Client: My target is protein spaetzle from Attini ants: MKQTFCEDVPNYPQEFVNQMLAKNSSLLNYAYEDVLALSPRFDNEEEPLCLSMERLIRPRMAINMKNQWMYIVQAGQNFTQSIRIETCREQGGKCRMIDDFAEGYVTMCKQKFIYRVLSAVSENGEIIRDYFRFPASCCCHVQFQAIEEKARIRSFS

The starting design is a 63-residue minibinder: DEEIKELLKDIKEFLDKSKNEKVKKLLFKLNMKVGAMYADGDDDDLEEMIEEFKKIAKKYPNQ

Computed backbone of the complex, before any changes:
Amino acid sequence: MKQTFCEDVPNYPQEFVNQMLAKNSSLLNYAYEDVLALSPRFDNEEEPLCLSMERLIRPRMAINMKNQWMYIVQAGQNFTQSIRIETCREQGGKCRMIDDFAEGYVTMCKQKFIYRVLSAVSENGEIIRDYFRFPASCCCHVQFQAIEEKARIRSFS
Amino acid sequence: DEEIKELLKDIKEFLDKSKNEKVKKLLFKLNMKVGAMYADGDDDDLEEMIEEFKKIAKKYPNQ
Repeated sequence: MKQTFCEDVPNYPQEFVNQMLAKNSSLLNYAYEDVLALSPRFDNEEEPLCLSMERLIRPRMAINMKNQWMYIVQAGQNFTQSIRIETCREQGGKCRMIDDFAEGYVTMCKQKFIYRVLSAVSENGEIIRDYFRFPASCCCHVQFQAIEEKARIRSFS
Repeated sequence: DEEIKELLKDIKEFLDKSKNEKVKKLLFKLNMKVGAMYADGDDDDLEEMIEEFKKIAKKYPNQ
């Protein structure tokens, strides 16, 4: 699975970013931090079909809708952009708890992405707002498999 | 990848020292290209970026 963001960017151009923020202090109003509001427990009556990991990240580079990597504005306590992501533990693995779903069908866990608006530095060295691609959820998908070589799936316990 | 990290370090050093806005724009644009190579893990253009950095450093000596 190809990454869409980096938190640890070697020699991040911090001084350049700080200078750009200082030129227009109104940009500080765009700082934003997601919160982790949900921590469900698996011992209840509901369990996920696809295991995932949820965390807050502070990206320093990310890829936009045009597949361009850009530096994301981060300046510590002065300016923070944190977002919640959710990544599949096993992208492409079988969905849990579903055996013998239906004849000819397979299940798989797929990493879903969402675009989030963040302040970033353009090629011209100006701070702009753009859409960046992040892992958002891990969903079970069902697909008909056209390969009929397999033996008939046994029905009933 | 150590070569990409070294190039990023060199570019950042020049960028932080520069007071010429035209040079800052050139260095930042190059820095973003090299940073993208690091993030993407594709170093096909590394030699081209090194040569571009050398040209900028030569044309605009440390001022």

How does it sit?

Consultant: Every structure and outcome here is a prediction, with no measurement behind it. Binder helix 1 runs along target P10, N11, Y12 and F16. On helix 2, binder F28, N31 and M32 gather around target Y71. Further along, binder Y38 meets target P10, while binder A36, A39 and D40 lie against target W69.

Client: Is it true, as my colleague thinks, that N31D+Y38F binds more poorly than the start?

Consultant: Yes, predicted binding is far weaker. Binder D31 hydrogen-bonds to target Y71 but lacks the asparagine's packing and backbone hydrogen bond there. Binder F38 still touches target P10. Placing a charge in the interface may be costly, but the two swaps cannot be separated. The start remains the working design.

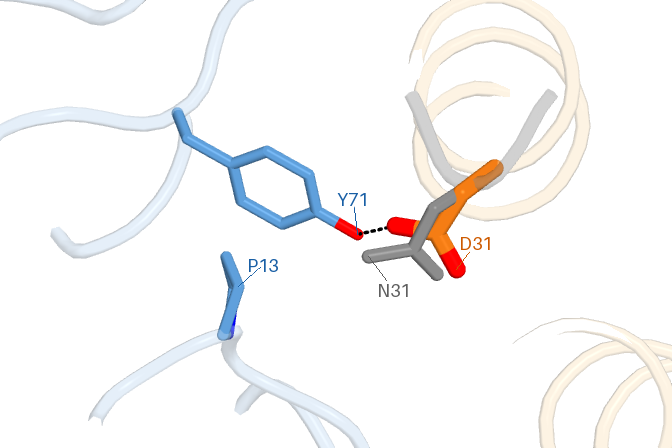
N31D beside target P13 and Y71, with the old side chain gray, the new one orange and target residues blue. Throughout, dashed lines are the polar contacts of just the one model drawn; a bond that most other predictions lack is treated as absent in the text.

Client: Does K29E improve recognition of the target?

Consultant: No, predicted recognition worsens, so the swap is dropped. On helix 2, the lysine grazes target E123, whereas glutamate finds no lasting partner and may be repelled by that acid. Other contacts shift, and binder N31 loses its backbone hydrogen bond to target Y71.

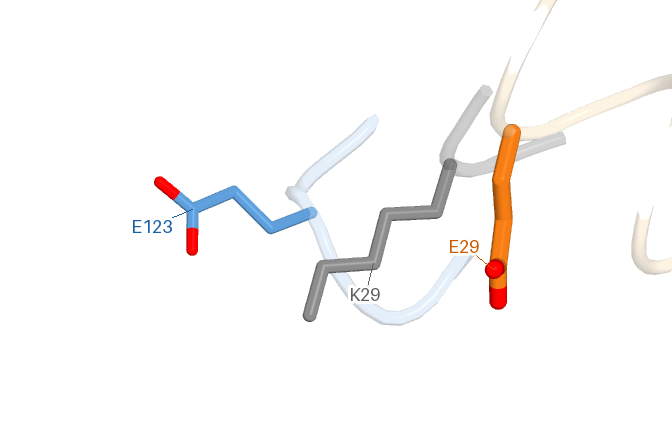
K29E beside target E123.

Client: Imagine a variant differing only by Y38W. How would its affinity compare?

Consultant: Its predicted affinity is higher. Tyrosine at this helix 2 position rests on target P10, while tryptophan covers target C6 and V9 too. The larger ring probably suits that nonpolar patch. Binder K5 also gains a backbone hydrogen bond to target N11. Y38W enters the working design.

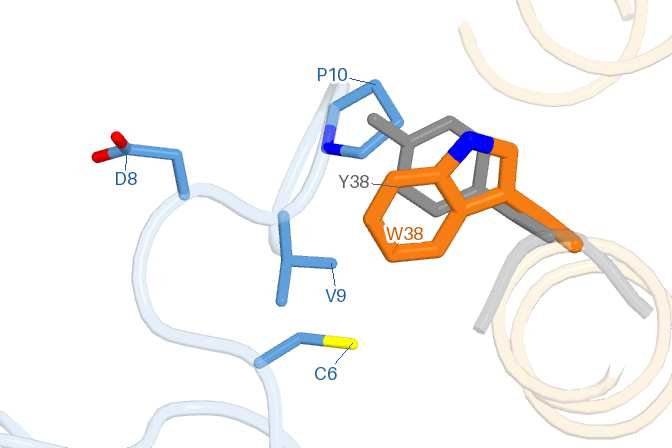
Y38W with target C6, D8, V9 and P10.

Client: Suppose M32L is introduced. What happens to binding?

Consultant: It is expected to improve, and the swap is kept. Leucine retains methionine's contacts from helix 2 to target M70, Y71 and E123, though not S122. Binder K25 also gains a salt bridge with target E126. Being less flexible, leucine may cost less to hold in place.

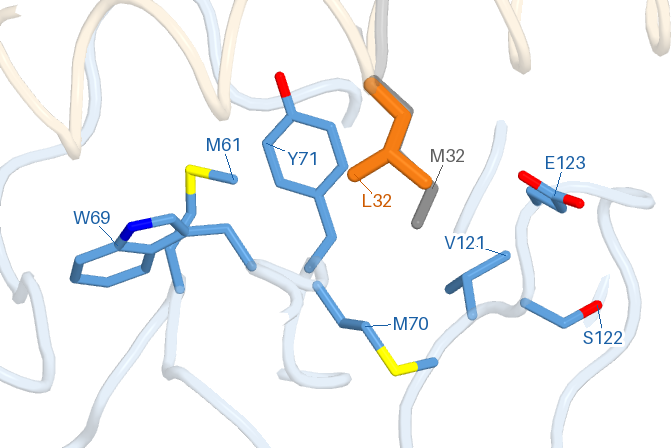
M32L amid target residues including M70, Y71, S122 and E123.

Client: My colleague thinks R9K's reverse, K9R, combined with N31H as K9R+N31H, binds more poorly than the working design. Does it?

Consultant: No, it is predicted to bind more strongly. On helix 1, arginine touches target N11 as lysine does. Binder H31 preserves packing and hydrogen bonding with target Y71, reaches target P13, and hydrogen-bonds to the backbone of target N11. Bridging those two stretches may help, but neither swap is isolated. Both are carried forward.

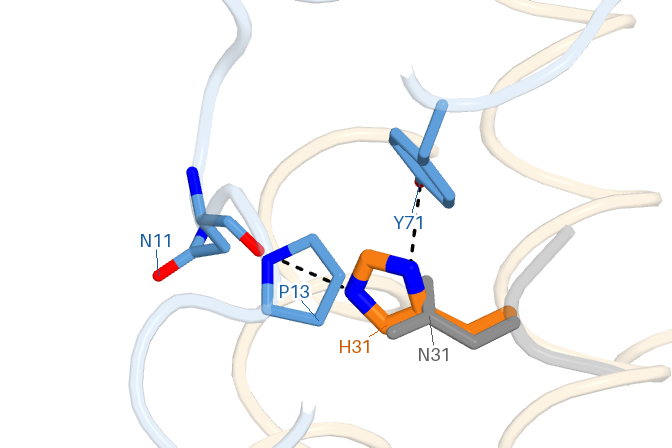
N31H with target N11, P13 and Y71.

Client: Does F28K+G35N confer better recognition?

Consultant: No, modelled recognition is far worse, and neither swap is kept. Binder F28 nestles among target F16, Y71, V121 and G125; lysine retains only F16. Binder N35, also on helix 2, adds hydrogen bonds to target Y71 and the P10 backbone, where glycine makes little contact. The lost ring, the added charge or crowding at position 35 could each be responsible.

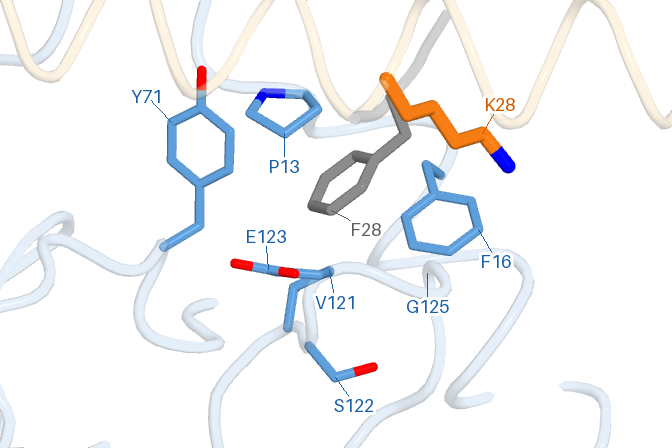
F28K amid target residues including F16, Y71, V121 and G125.

Client: Picture the working design with R9L+H31L. Where does its affinity fall?

Consultant: Predicted affinity is roughly unchanged, so the pair is not adopted. Binder L9 still touches target N11. Binder L31 loses histidine's side-chain hydrogen bonds but keeps the packing on target P13 and Y71 and the backbone bond to Y71, which may be enough.

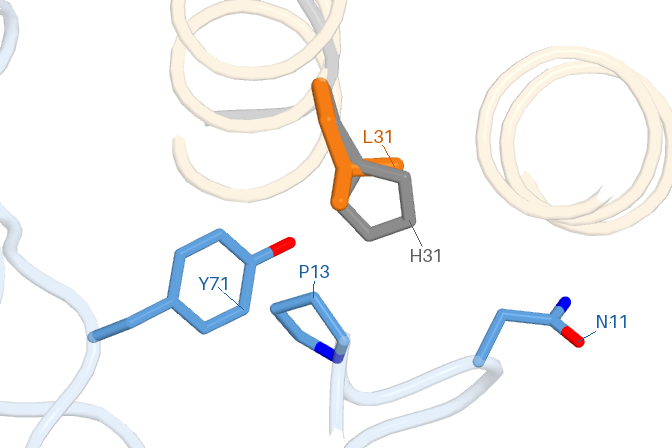
H31L beside target N11, P13 and Y71.

Client: What would happen with L15M?

Consultant: Little change in binding is predicted. Either hydrophobic side chain reaches from helix 1 to target F16. Binder K24 loses its contacts with target F16 and Q19, at no evident net cost. Leucine stays.

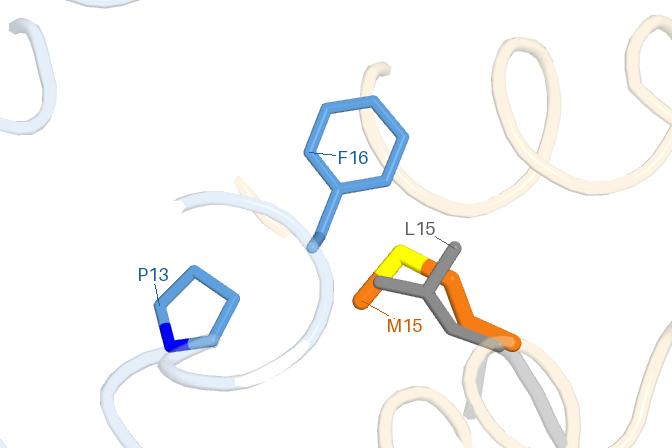
L15M with target P13 and F16.

Client: Is my colleague justified in expecting weaker binding from F28Y?

Consultant: No, computed binding is comparable. Tyrosine keeps phenylalanine's contacts, touches target E123 and hydrogen-bonds to the backbone of target V121. That bond may only repay the cost of taking the hydroxyl out of water. Phenylalanine stays.

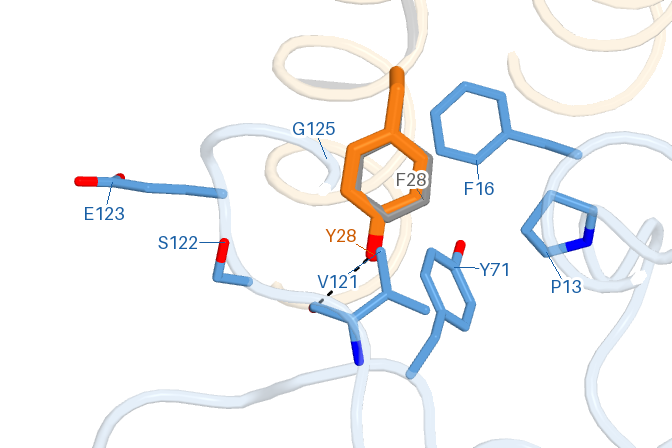
F28Y amid target residues including F16, Y71, V121 and E123.

Client: Does H31L alone improve recognition?

Consultant: No, predicted recognition is unaffected, and histidine is retained. Leucine again gives up the hydrogen bond to target N11 while lying against target P13 and Y71. This suggests that histidine's side-chain hydrogen bonds are dispensable when a nonpolar group fills the space.

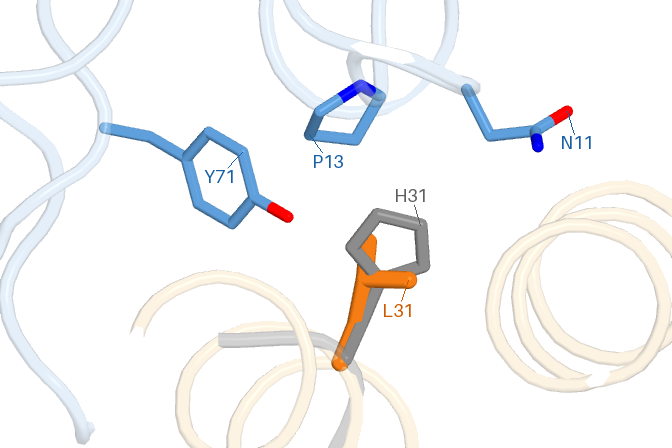
H31L with target N11, P13 and Y71.

Client: Imagine K24R as the only change. How does affinity compare?

Consultant: It is predicted to be similar, so lysine remains. From helix 2, both long, positive side chains lean on target F16 and hydrogen-bond to target Q19, apparently doing the same job.

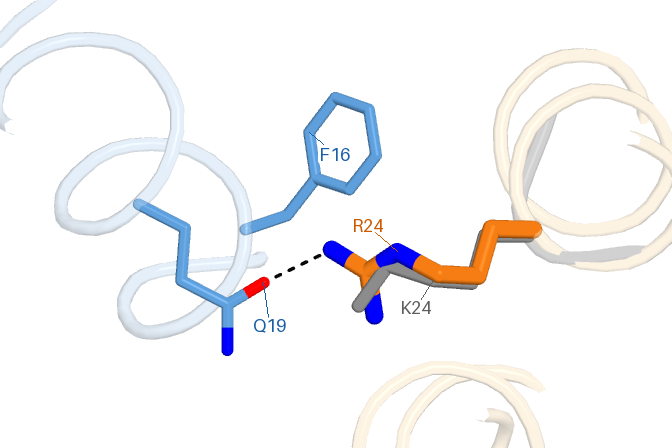
K24R beside target F16 and Q19.

Client: Suppose the binder carries F28N. What follows?

Consultant: Binding is expected to weaken, so the swap is set aside. Asparagine keeps target F16 and hydrogen-bonds to the backbone of target S122, but no longer rests on target Y71, V121 or G125. A small polar group seems unable to replace the ring's broad surface.

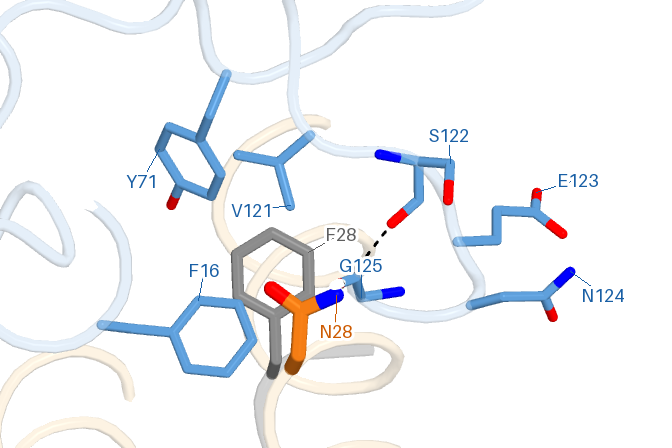
F28N amid target residues including F16, Y71, V121, S122 and G125.

Client: My colleague suspects R9K+K12R weakens binding. What is your view?

Consultant: Predicted binding is comparable. Binder position 9 meets target N11 either way. Nearby on helix 1, binder K12 spans target N11, Y12 and P13, whereas arginine touches only N11. The contacts don't explain why that loss is tolerated. The working design stands.

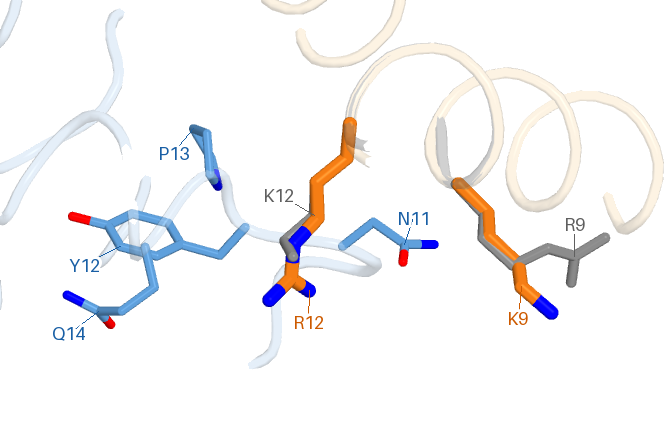
R9K+K12R with target N11, Y12, P13 and Q14.

Client: Is the target better recognized with A39V?

Consultant: No, computed recognition is about the same, and alanine stays. Valine on helix 2 adds target C6 and M61 to alanine's contact with target W69, but binder W38 loses touch with target V9. The gain and loss may cancel.

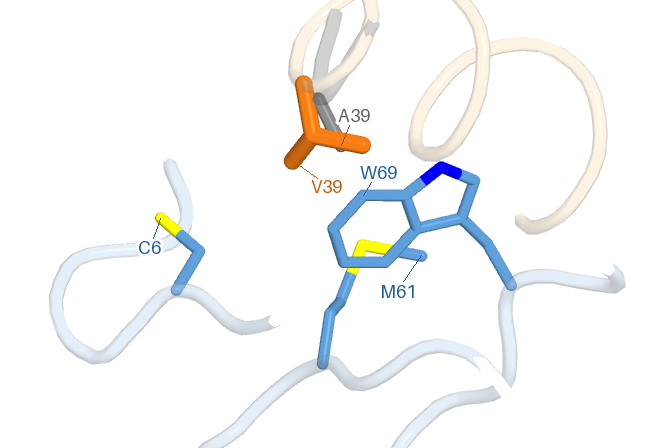
A39V with target C6, M61 and W69.

Client: How would a variant with just K25E compare in affinity?

Consultant: It is predicted to be level with the working design, which keeps its lysine. That helix 2 residue now only brushes target N124 and E126, and glutamate brushes N124 alone. Such marginal contact may be why reversing the charge matters little.

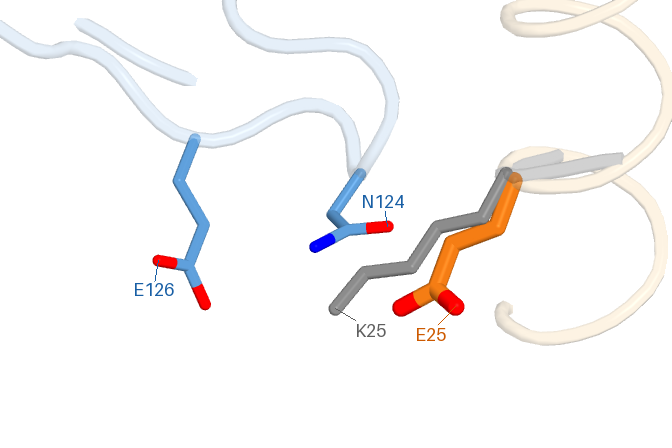
K25E near target N124 and E126.

Client: If R9Q is introduced, what happens?

Consultant: Expected binding hardly moves, and arginine stays. Glutamine lies against target N11 just as arginine does, suggesting that this contact needs no positive charge.

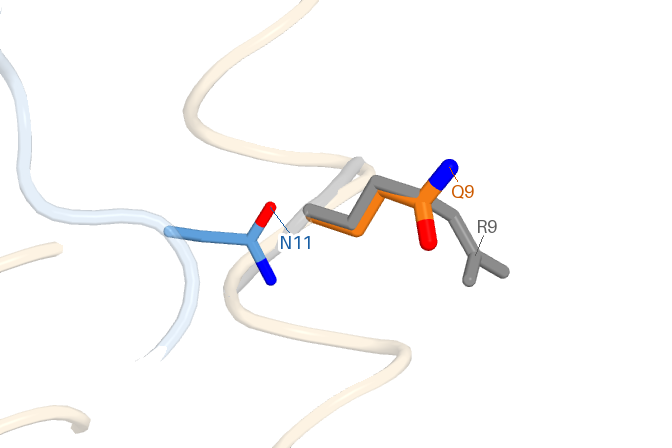
R9Q beside target N11.

Client: Does R9M bind more poorly, as my colleague believes?

Consultant: No, modelled binding is comparable, and the swap is not taken. Methionine also keeps the contact with target N11, which appears to accept charged, polar and nonpolar partners.

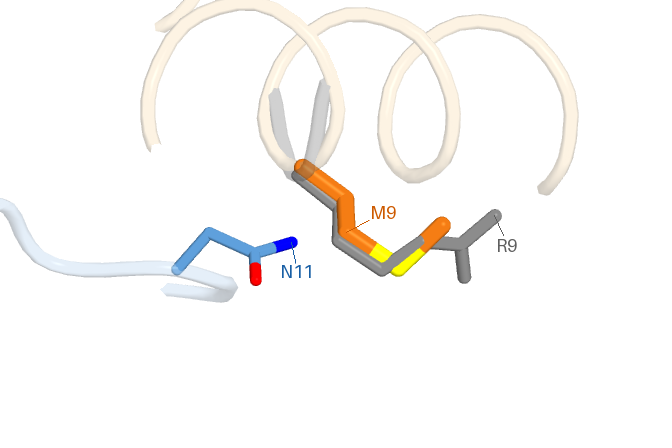
R9M beside target N11.

Client: Which design comes out best overall?

Consultant: The one carrying K9R+N31H+M32L+Y38W. It is predicted to bind far better than the start, with a confidently modelled interface. Its sequence is: DEEIKELLRDIKEFLDKSKNEKVKKLLFKLHLKVGAMWADGDDDDLEEMIEEFKKIAKKYPNQ

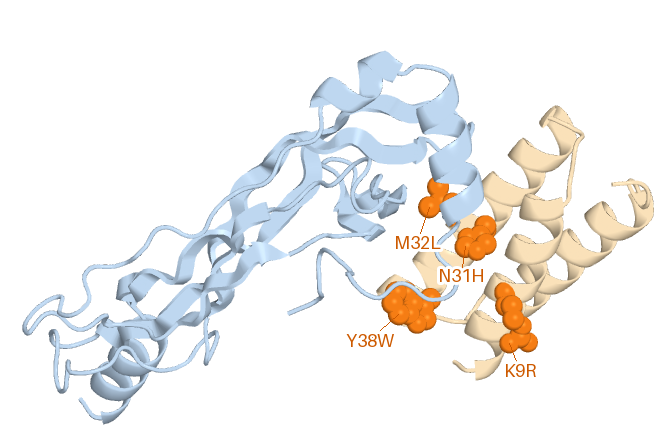
The whole final complex, with the target pale blue, the binder pale orange and the side chains changed by K9R+N31H+M32L+Y38W as orange spheres.

Client: What does this target want from a binder?

Consultant: The predictions favor close packing along helix 2. Binder position 28 wants an aromatic ring, phenylalanine or tyrosine, against target F16, Y71 and V121. Tryptophan is favored at binder 38, over target C6, V9 and P10, and leucine at binder 32, beside target M70 and Y71. At binder 31, either histidine or leucine serves against target P13 and Y71. Binder positions 9, 12, 15, 24, 25 and 39 tolerate the alternatives discussed.

The predictions argue against a small polar residue at binder 28 and an acid at binder 29, near target E123. They also strongly disfavor N31D+Y38F and F28K+G35N, though only as pairs. Added hydrogen bonds alone promise little, so preserve the packing first.